The surface we are looking at, on a bacterial GIY-YIG nuclease family protein, is part loop and part helix. The loops offer exposed backbone and a tryptophan, while the helical part carries arginines, a lysine and a glutamate. Our binder, a nanobody, lies across both.

Here is the target: MKEHRYFVYILTNAGRTVLYTGVTNDLARRLQEHAGGTHDGFTKKYRVRHLLYYEEFGWIQEAIAREKQIKSWPRRRKEALVGSVNPGWVFLEGSFRNVIPGDKP

And here is the starting nanobody: EVQLLESGGGEVQPGGSLRLSCAASGFTISDYAMHWYRQAPGKQREWVSTILENGLTFYAESVKGRFTISRDNAKNTLYLQMSSLRAEDTAVYYCARNEPAKDGPAVWGQGTLVTVKP

In silico complex, binder last:
């Protein structure tokens, strides 16, 4: 049972023209919500649904602090972070869903 | 002052080729993700291609294999090499750069018209 998982994540659109940073306690569900286009106006307007990057935390306060830190960065610094672990900028959401324990039905 | 100026548009026959240029001023082009978009009459602006700061390139499915994005850092210029042009490629083509303080493209050129004759 995983009760202490928090995620800071970076999403993009098909063209990698937009980067969106978020935080959640259920990344699989959040990715489903973004794929449906109903989460918020920014991600819906720009069709931002593809996962490029995530970090896992055991404590919500650390995840919130990290999300705020990343949001404050200029784009080039966010790009460097993504590239450090995802150098091909490949979309991760398909593989992520298959490996997340307790994923929604 | 940050500016982007597209050129190289024109009329071409189906199957023809064109190279679009986007001259950048006020910034170093290789420090930013750069994009090509296009807008056909009566349609929404659609993404065509991206080159990232690290040199990775991405293409819309409709142009993959036919278009190539590149840049020449010495000339501070972005390019779109278009081949095997089709009538559906007729559009005004725009280059774009992200603003450092904004998510997504915020600096745009005025566009260059590409017309592929039937």
């Amino acid at each position: 049972m995983k009760e202490h998982r928090y995620f800071v994540y970076i999403l993009t659109n098909a063209g990698r023209t937009v980067l969106y940073t978020g935080v959640t306690n259920d990344l699989a569900r959040r990715l489903q919500e973004h794929a449906g286009g109903t989460h918020d106006g920014f991600t819906k307007k720009y069709r931002v649904r593809h996962l490029l990057y995530y970090e896992e935390f055991g404590w919500i306060q650390e995840a919130i602090a990290r999300e705020k830190q990343i949001k404050s960065w200029p784009r080039r610094r966010k790009e460097a972070l993504v590239g450090s672990v995802n150098p091909g900028w490949v979309f991760l959401e398909g593989s992520f869903r298959n490996v997340i324990p307790g994923d929604k039905p | 002052e940050v500016q982007l100026l597209e050129s190289g548009g024109g009329e071409v026959q189906p199957g023809g080729s064109l190279r679009l240029s986007c001259a950048a001023s006020g910034f170093t082009i290789s420090d930013y993700a750069m994009h090509w978009y296009r807008q056909a009459p009566g349609k929404q602006r659609e993404w065509v291609s991206t080159i990232l700061e690290n040199g990775l390139t991405f293409y819309a499915e409709s142009v993959k294999g036919r278009f190539t994005i590149s840049r020449d850092n010495a000339k501070n210029t972005l390019y779109l090499q278009m081949s095997s042009l089709r009538a559906e490629d007729t559009a005004v083509y725009y280059c774009a750069r992200n603003e450092p303080a904004k998510d997504g493209p915020a600096v745009w050129g005025q566009g260059t018209l590409v017309t592929v004759k039937p």

Numbering runs sequentially along each chain, without an antibody scheme, and every swap is in the binder. All structures and binding effects are model predictions, so experiments might tell a different story.

## Step 1: L52Y

We begin with L52Y in CDR2: a probable large impairment. The leucine rests against target W89, and with tyrosine the nanobody cannot be placed reliably. Perhaps the space is too tight for a ring and its hydroxyl. The start remains the current lead.

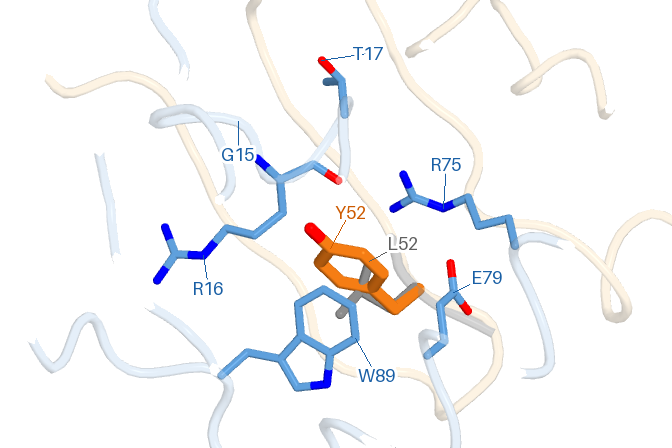
L52Y overlaid on the earlier pose, with the old side chain gray, the new one orange, and target G15, R16, T17, R75, E79 and W89 blue. Throughout, dashed lines are the polar contacts of just the one model drawn; the text goes by what most predictions agree on, which may be fewer bonds.

## Step 2: L52I

Now L52I against the current lead: a large predicted advantage to the lead. Isoleucine matches leucine in size and greasiness, yet no dependable complex emerges. It branches nearer the backbone, so the fit against target W89 may depend on shape.

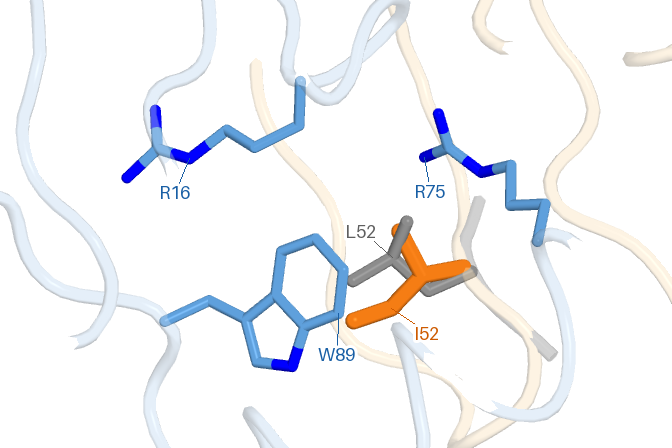
L52I with target R16, R75 and W89.

## Step 3: E53D/P100D

Incorporating E53D/P100D is predicted to boost affinity. Position 53 still holds a negative charge near target E79. In CDR3, proline only grazes target P74 and R75, whereas aspartate sits against P74, makes a backbone-to-backbone hydrogen bond with R75 and forms a salt bridge with target R76. That makes position 100 the plausible source, though neither swap is tested alone. Both carry forward.

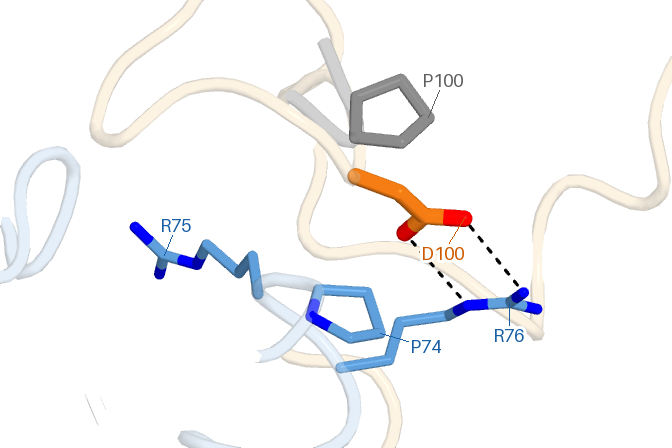
P100D with target P74, R75 and R76.

## Step 4: N98Q

Scoring N98Q suggests much poorer predicted binding. This CDR3 asparagine hydrogen-bonds to the backbone of target T17 and leans on target R75. Glutamine offers the same amide one carbon farther out, which may overshoot, and the binding arrangement becomes uncertain. We keep N98.

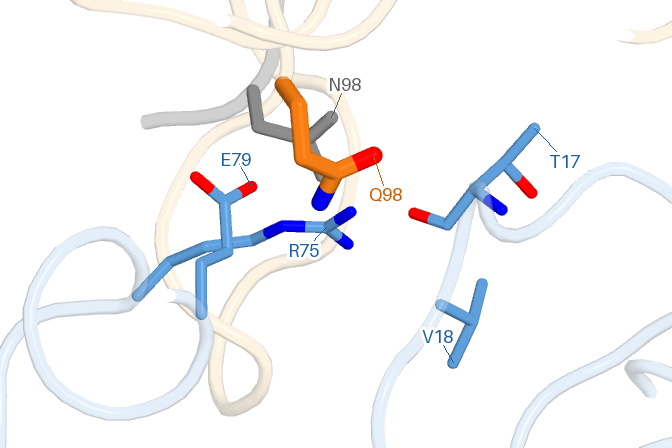
N98Q overlaid on the earlier pose, with target T17, V18, R75 and E79.

## Step 5: D31E/A33T

The D31E/A33T variant is predicted to bind more strongly than the current lead. Both positions sit in CDR1. Either acid at 31 only brushes target R76. At 33, alanine hardly reaches target R75 and E79, while threonine hydrogen-bonds to E79. A hydroxyl suits a carboxylate, which may explain the pair's gain. Both swaps join the lead.

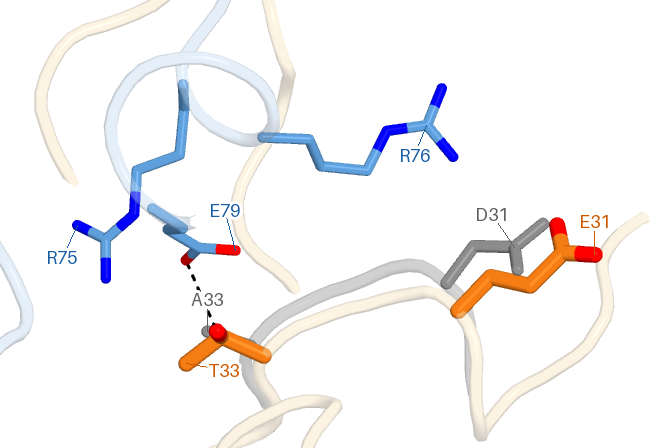
D31E/A33T with target R75, R76 and E79.

## Step 6: N54G/D103F

It would seem that N54G/D103F leaves predicted affinity far lower. In the lead, N54 in CDR2 skims target P87 and W89, and D103 in CDR3 lies against target F42. The variant has no trustworthy placement, so we cannot tell whether a looser CDR2 or a bulkier, uncharged 103 is responsible. Neither is kept.

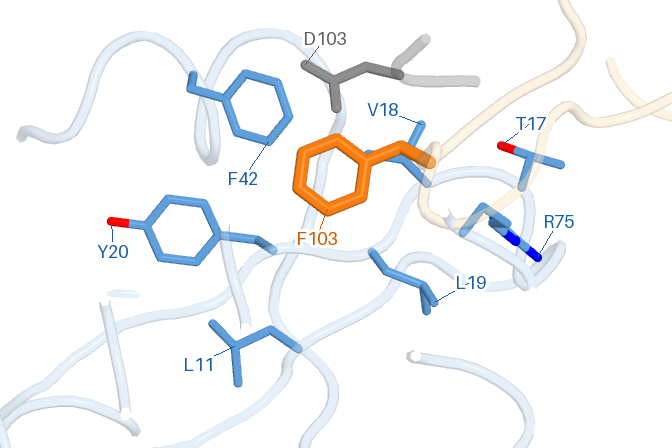
D103F overlaid on the earlier pose, with target L11, T17, V18, L19, Y20, F42 and R75.

## Step 7: G104K/P105A

Next, G104K/P105A in CDR3: a probable impairment. The glycine lightly touches target T17 and V18, and the proline nestles against T17. Neither replacement holds a steady contact, and binder D100 loses its packing against target R76. Glycine and proline may be setting the loop's shape, and both stay.

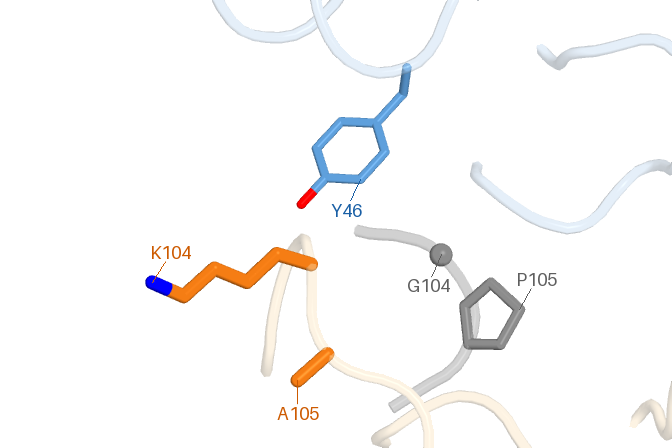
G104K/P105A with target Y46, the old binder overlaid on the new pose.

## Step 8: N98E/D100E

N98E/D100E versus the current lead: the modelled advantage goes heavily to the lead. There, N98 bonds to the backbone of target T17 and D100 pairs with target R76. With two longer side chains and an added charge, the model cannot settle on a complex. Extra length at 98 is again a suspect, though the swaps are not separated.

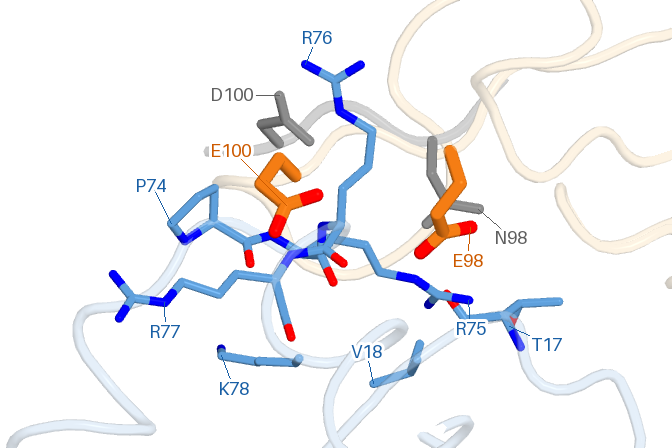
N98E/D100E overlaid on the earlier pose, with target T17, V18, P74, R75, R76, R77 and K78.

## Step 9: E31D/L52Y

Incorporating E31D/L52Y is expected to reduce affinity sharply. Position 31, only marginally in touch with target R76, reverts to aspartate, while the leucine against target W89 becomes tyrosine. The placement is again unreliable. Since L52Y alone does the same in step 1, it is the likelier cause. The lead stands.

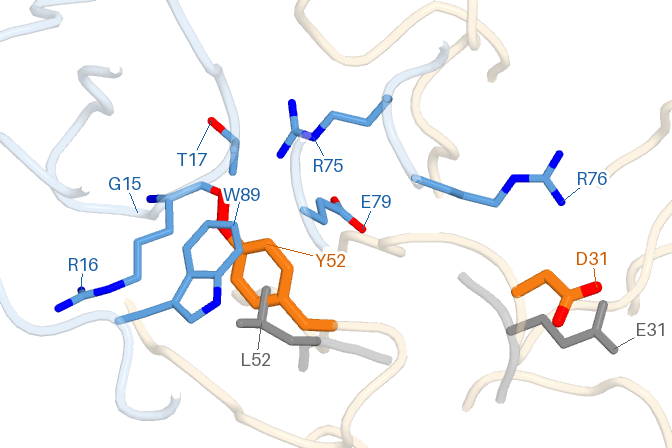
E31D/L52Y with target G15, R16, T17, R75, R76, E79 and W89.

## Step 10: D53I

Scoring D53I suggests better predicted binding. The aspartate puts one negative charge beside another, target E79. Isoleucine instead fits against target R76 and E79, and a backbone hydrogen bond to E79 appears. Binder Y32 and D100 give up their packing against R76, although the D100 salt bridge survives.

Notice that charged residues have hydrocarbon stems, so a greasy side chain can be a good neighbour. That, with the relief of repulsion, probably outweighs the losses. This variant becomes the current lead.

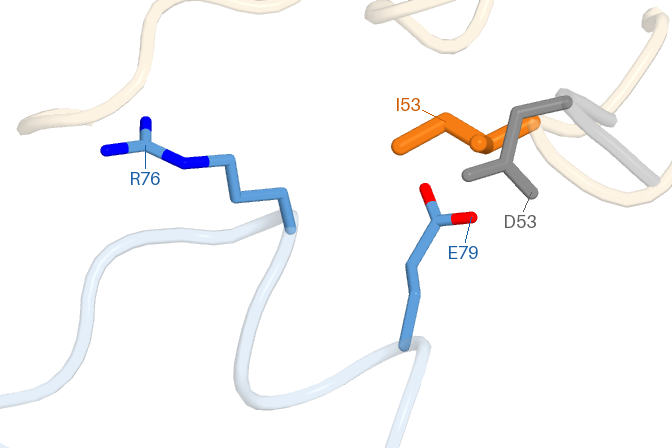
D53I with target R76 and E79.

## Step 11: D100R

The D100R variant is expected to bind far more weakly than the current lead. Aspartate touches target P74 and pairs with target R76. Arginine brings a long, positive side chain to an already positive patch, a likely reason that no credible complex forms. We keep D100.

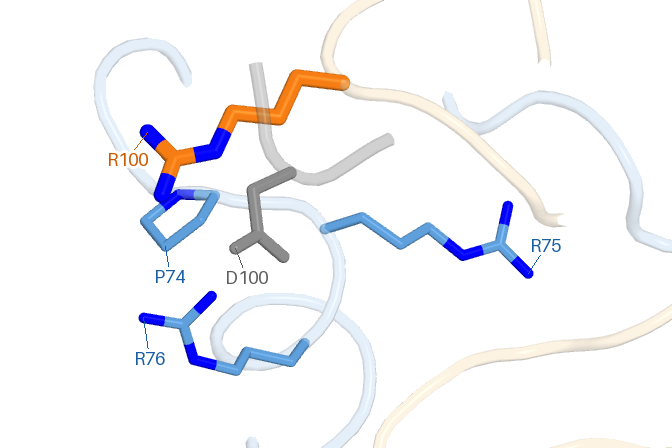
D100R overlaid on the earlier pose, with target P74, R75 and R76.

## Step 12: T50V/F58R

It would seem that T50V/F58R, in CDR2, leaves computed affinity much lower. Valine lacks threonine's hydroxyl, and the hydrogen bond to the backbone of target G15 fades to a glancing contact. Arginine at 58 still lies along target R16 and gains a hydrogen bond to the backbone of target G88, but it sets two positive charges together. Either cost could dominate, and neither swap is kept.

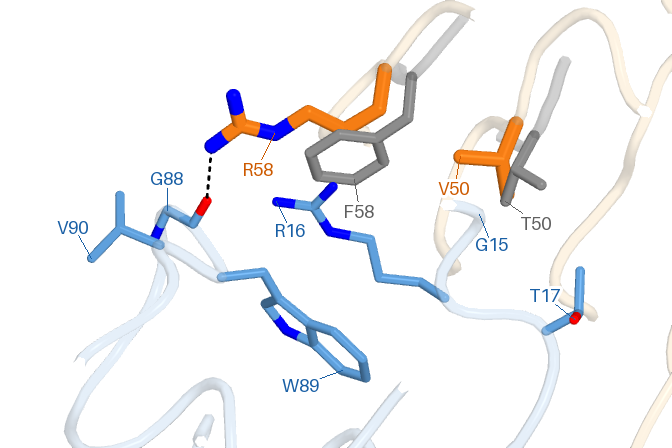
T50V/F58R with target G15, R16, T17, G88, W89 and V90.

## Step 13: T50N/D103G

For T50N/D103G, the forecast is a large impairment. Asparagine preserves the bond to the backbone of target G15, but glycine removes the salt bridge that D103 makes with target K78 in this lead. Binder W47 also loses its packing against target A14, as does binder P105 against target T17. The damage appears spread out, and the lead is unchanged.

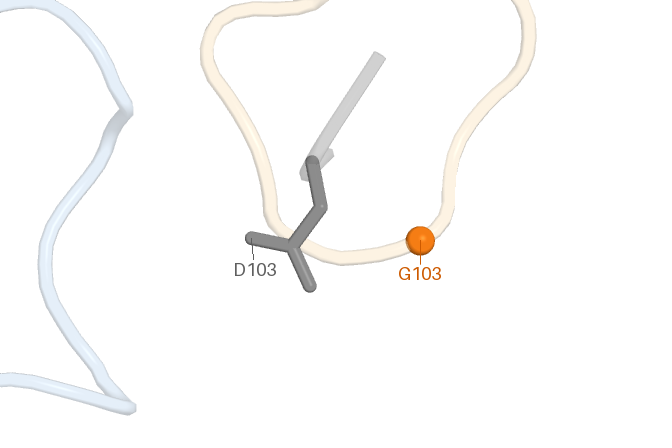
D103G, the old binder overlaid on the new pose, with no target residue near enough to draw.

## Step 14: T33Q/I53N

T33Q/I53N against the current lead: a wide predicted advantage to the lead. Glutamine trades the hydrogen bond to target E79 for one to target R75, while still touching E79. Asparagine at 53 loses isoleucine's hold on target R76 and E79. Elsewhere, binder Y32 gains contact with target R76 and binder Y37 bonds to target T17, but binder L56 comes off target W89. New contacts, it appears, need not repay lost ones.

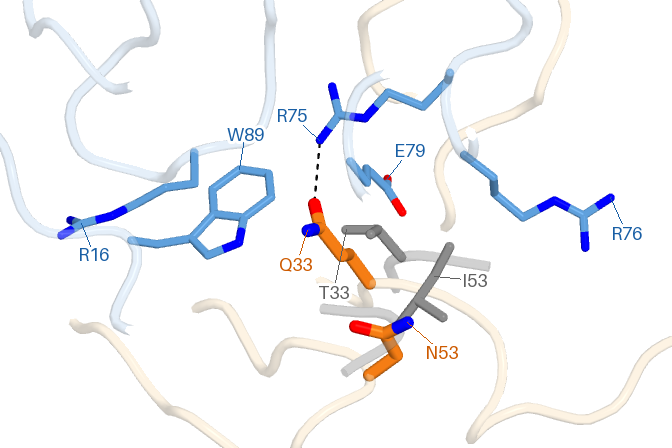
T33Q/I53N with target R16, R75, R76, E79 and W89.

## Step 15: T33D/I53D

Incorporating T33D/I53D is predicted to cut affinity steeply. Two residues that engage target E79 become acids, and the nanobody shifts, possibly through repulsion. D33 ends up near another acid, target E67, and D53 finds no stable partner. Binder W47 slips off target T17, and binder D100 off target P74. We keep the lead.

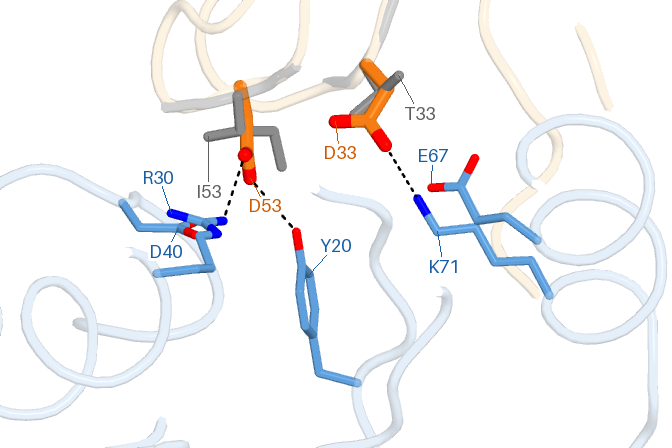
T33D/I53D with target Y20, R30, D40, E67 and K71, the old binder overlaid on the new pose.

## Step 16: I53N/D100M

Scoring I53N/D100M suggests far poorer modelled binding. Both original residues engage target R76, one by packing and one by charge. Asparagine is less greasy and methionine cannot form a salt bridge, so both may contribute, but the complex is too uncertain to say. Neither carries forward.

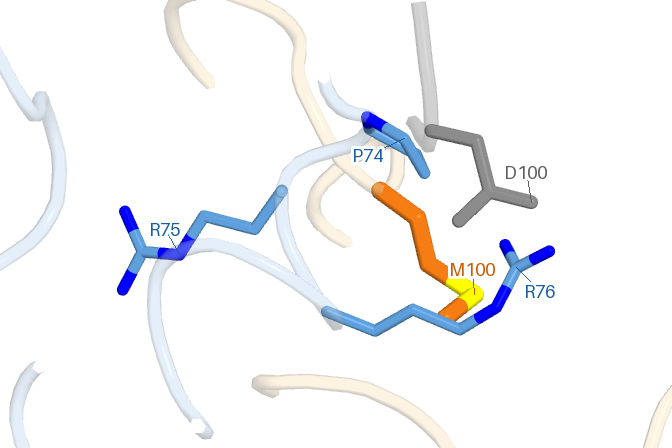
D100M overlaid on the earlier pose, with target P74, R75 and R76.

## Step 17: I53E

The I53E variant is predicted to show weaker binding than the current lead. Restoring the starting glutamate replaces the packing against target R76 and E79, and the backbone hydrogen bond, with a like charge beside E79. Both acids now trail isoleucine in direct comparisons, consistent with repulsion. I53 stays.

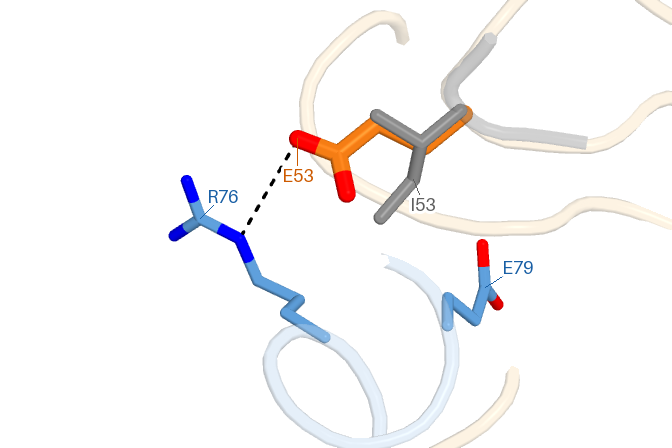
I53E with target R76 and E79.

## What this surface asks of a binder

The best design overall is the one from step 10. It carries D31E/A33T/E53I/P100D relative to the start, is predicted to bind far better, and has a confidently modelled interface.

Here is its sequence: EVQLLESGGGEVQPGGSLRLSCAASGFTISEYTMHWYRQAPGKQREWVSTILINGLTFYAESVKGRFTISRDNAKNTLYLQMSSLRAEDTAVYYCARNEDAKDGPAVWGQGTLVTVKP

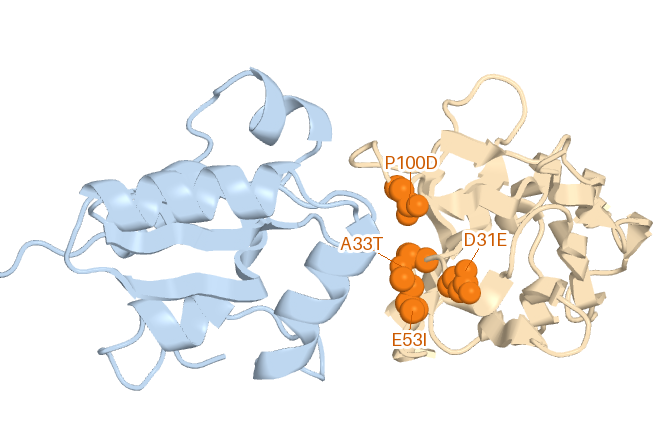
The final complex, with the target pale blue, the binder pale orange, and side chains that differ from the start as orange spheres.

Along the target's loops, the predictions favor a close fit: leucine at binder 52 against target W89, and asparagine at binder 98 bonding to the backbone of target T17. They also favor keeping binder T50, F58 and P105, which meet target G15, R16 and T17 respectively, though that evidence comes from paired swaps. Binder H35, W47 and L56 add packing but are never varied.

On the charged helical side, they favor a small hydrogen-bond donor, threonine, at binder 33 for target E79, a hydrophobic isoleucine at binder 53, and aspartates at binder 100 and 103 for target R76 and K78. Positions 33 and 103 are likewise tested only in pairs.

They disfavor acids facing target E79, arginine facing target R76 and possibly R16, tyrosine or isoleucine at binder 52, longer side chains at binder 98, and replacing the glycine and proline of CDR3 together. On this surface, even a swap that looks conservative can carry a large predicted cost.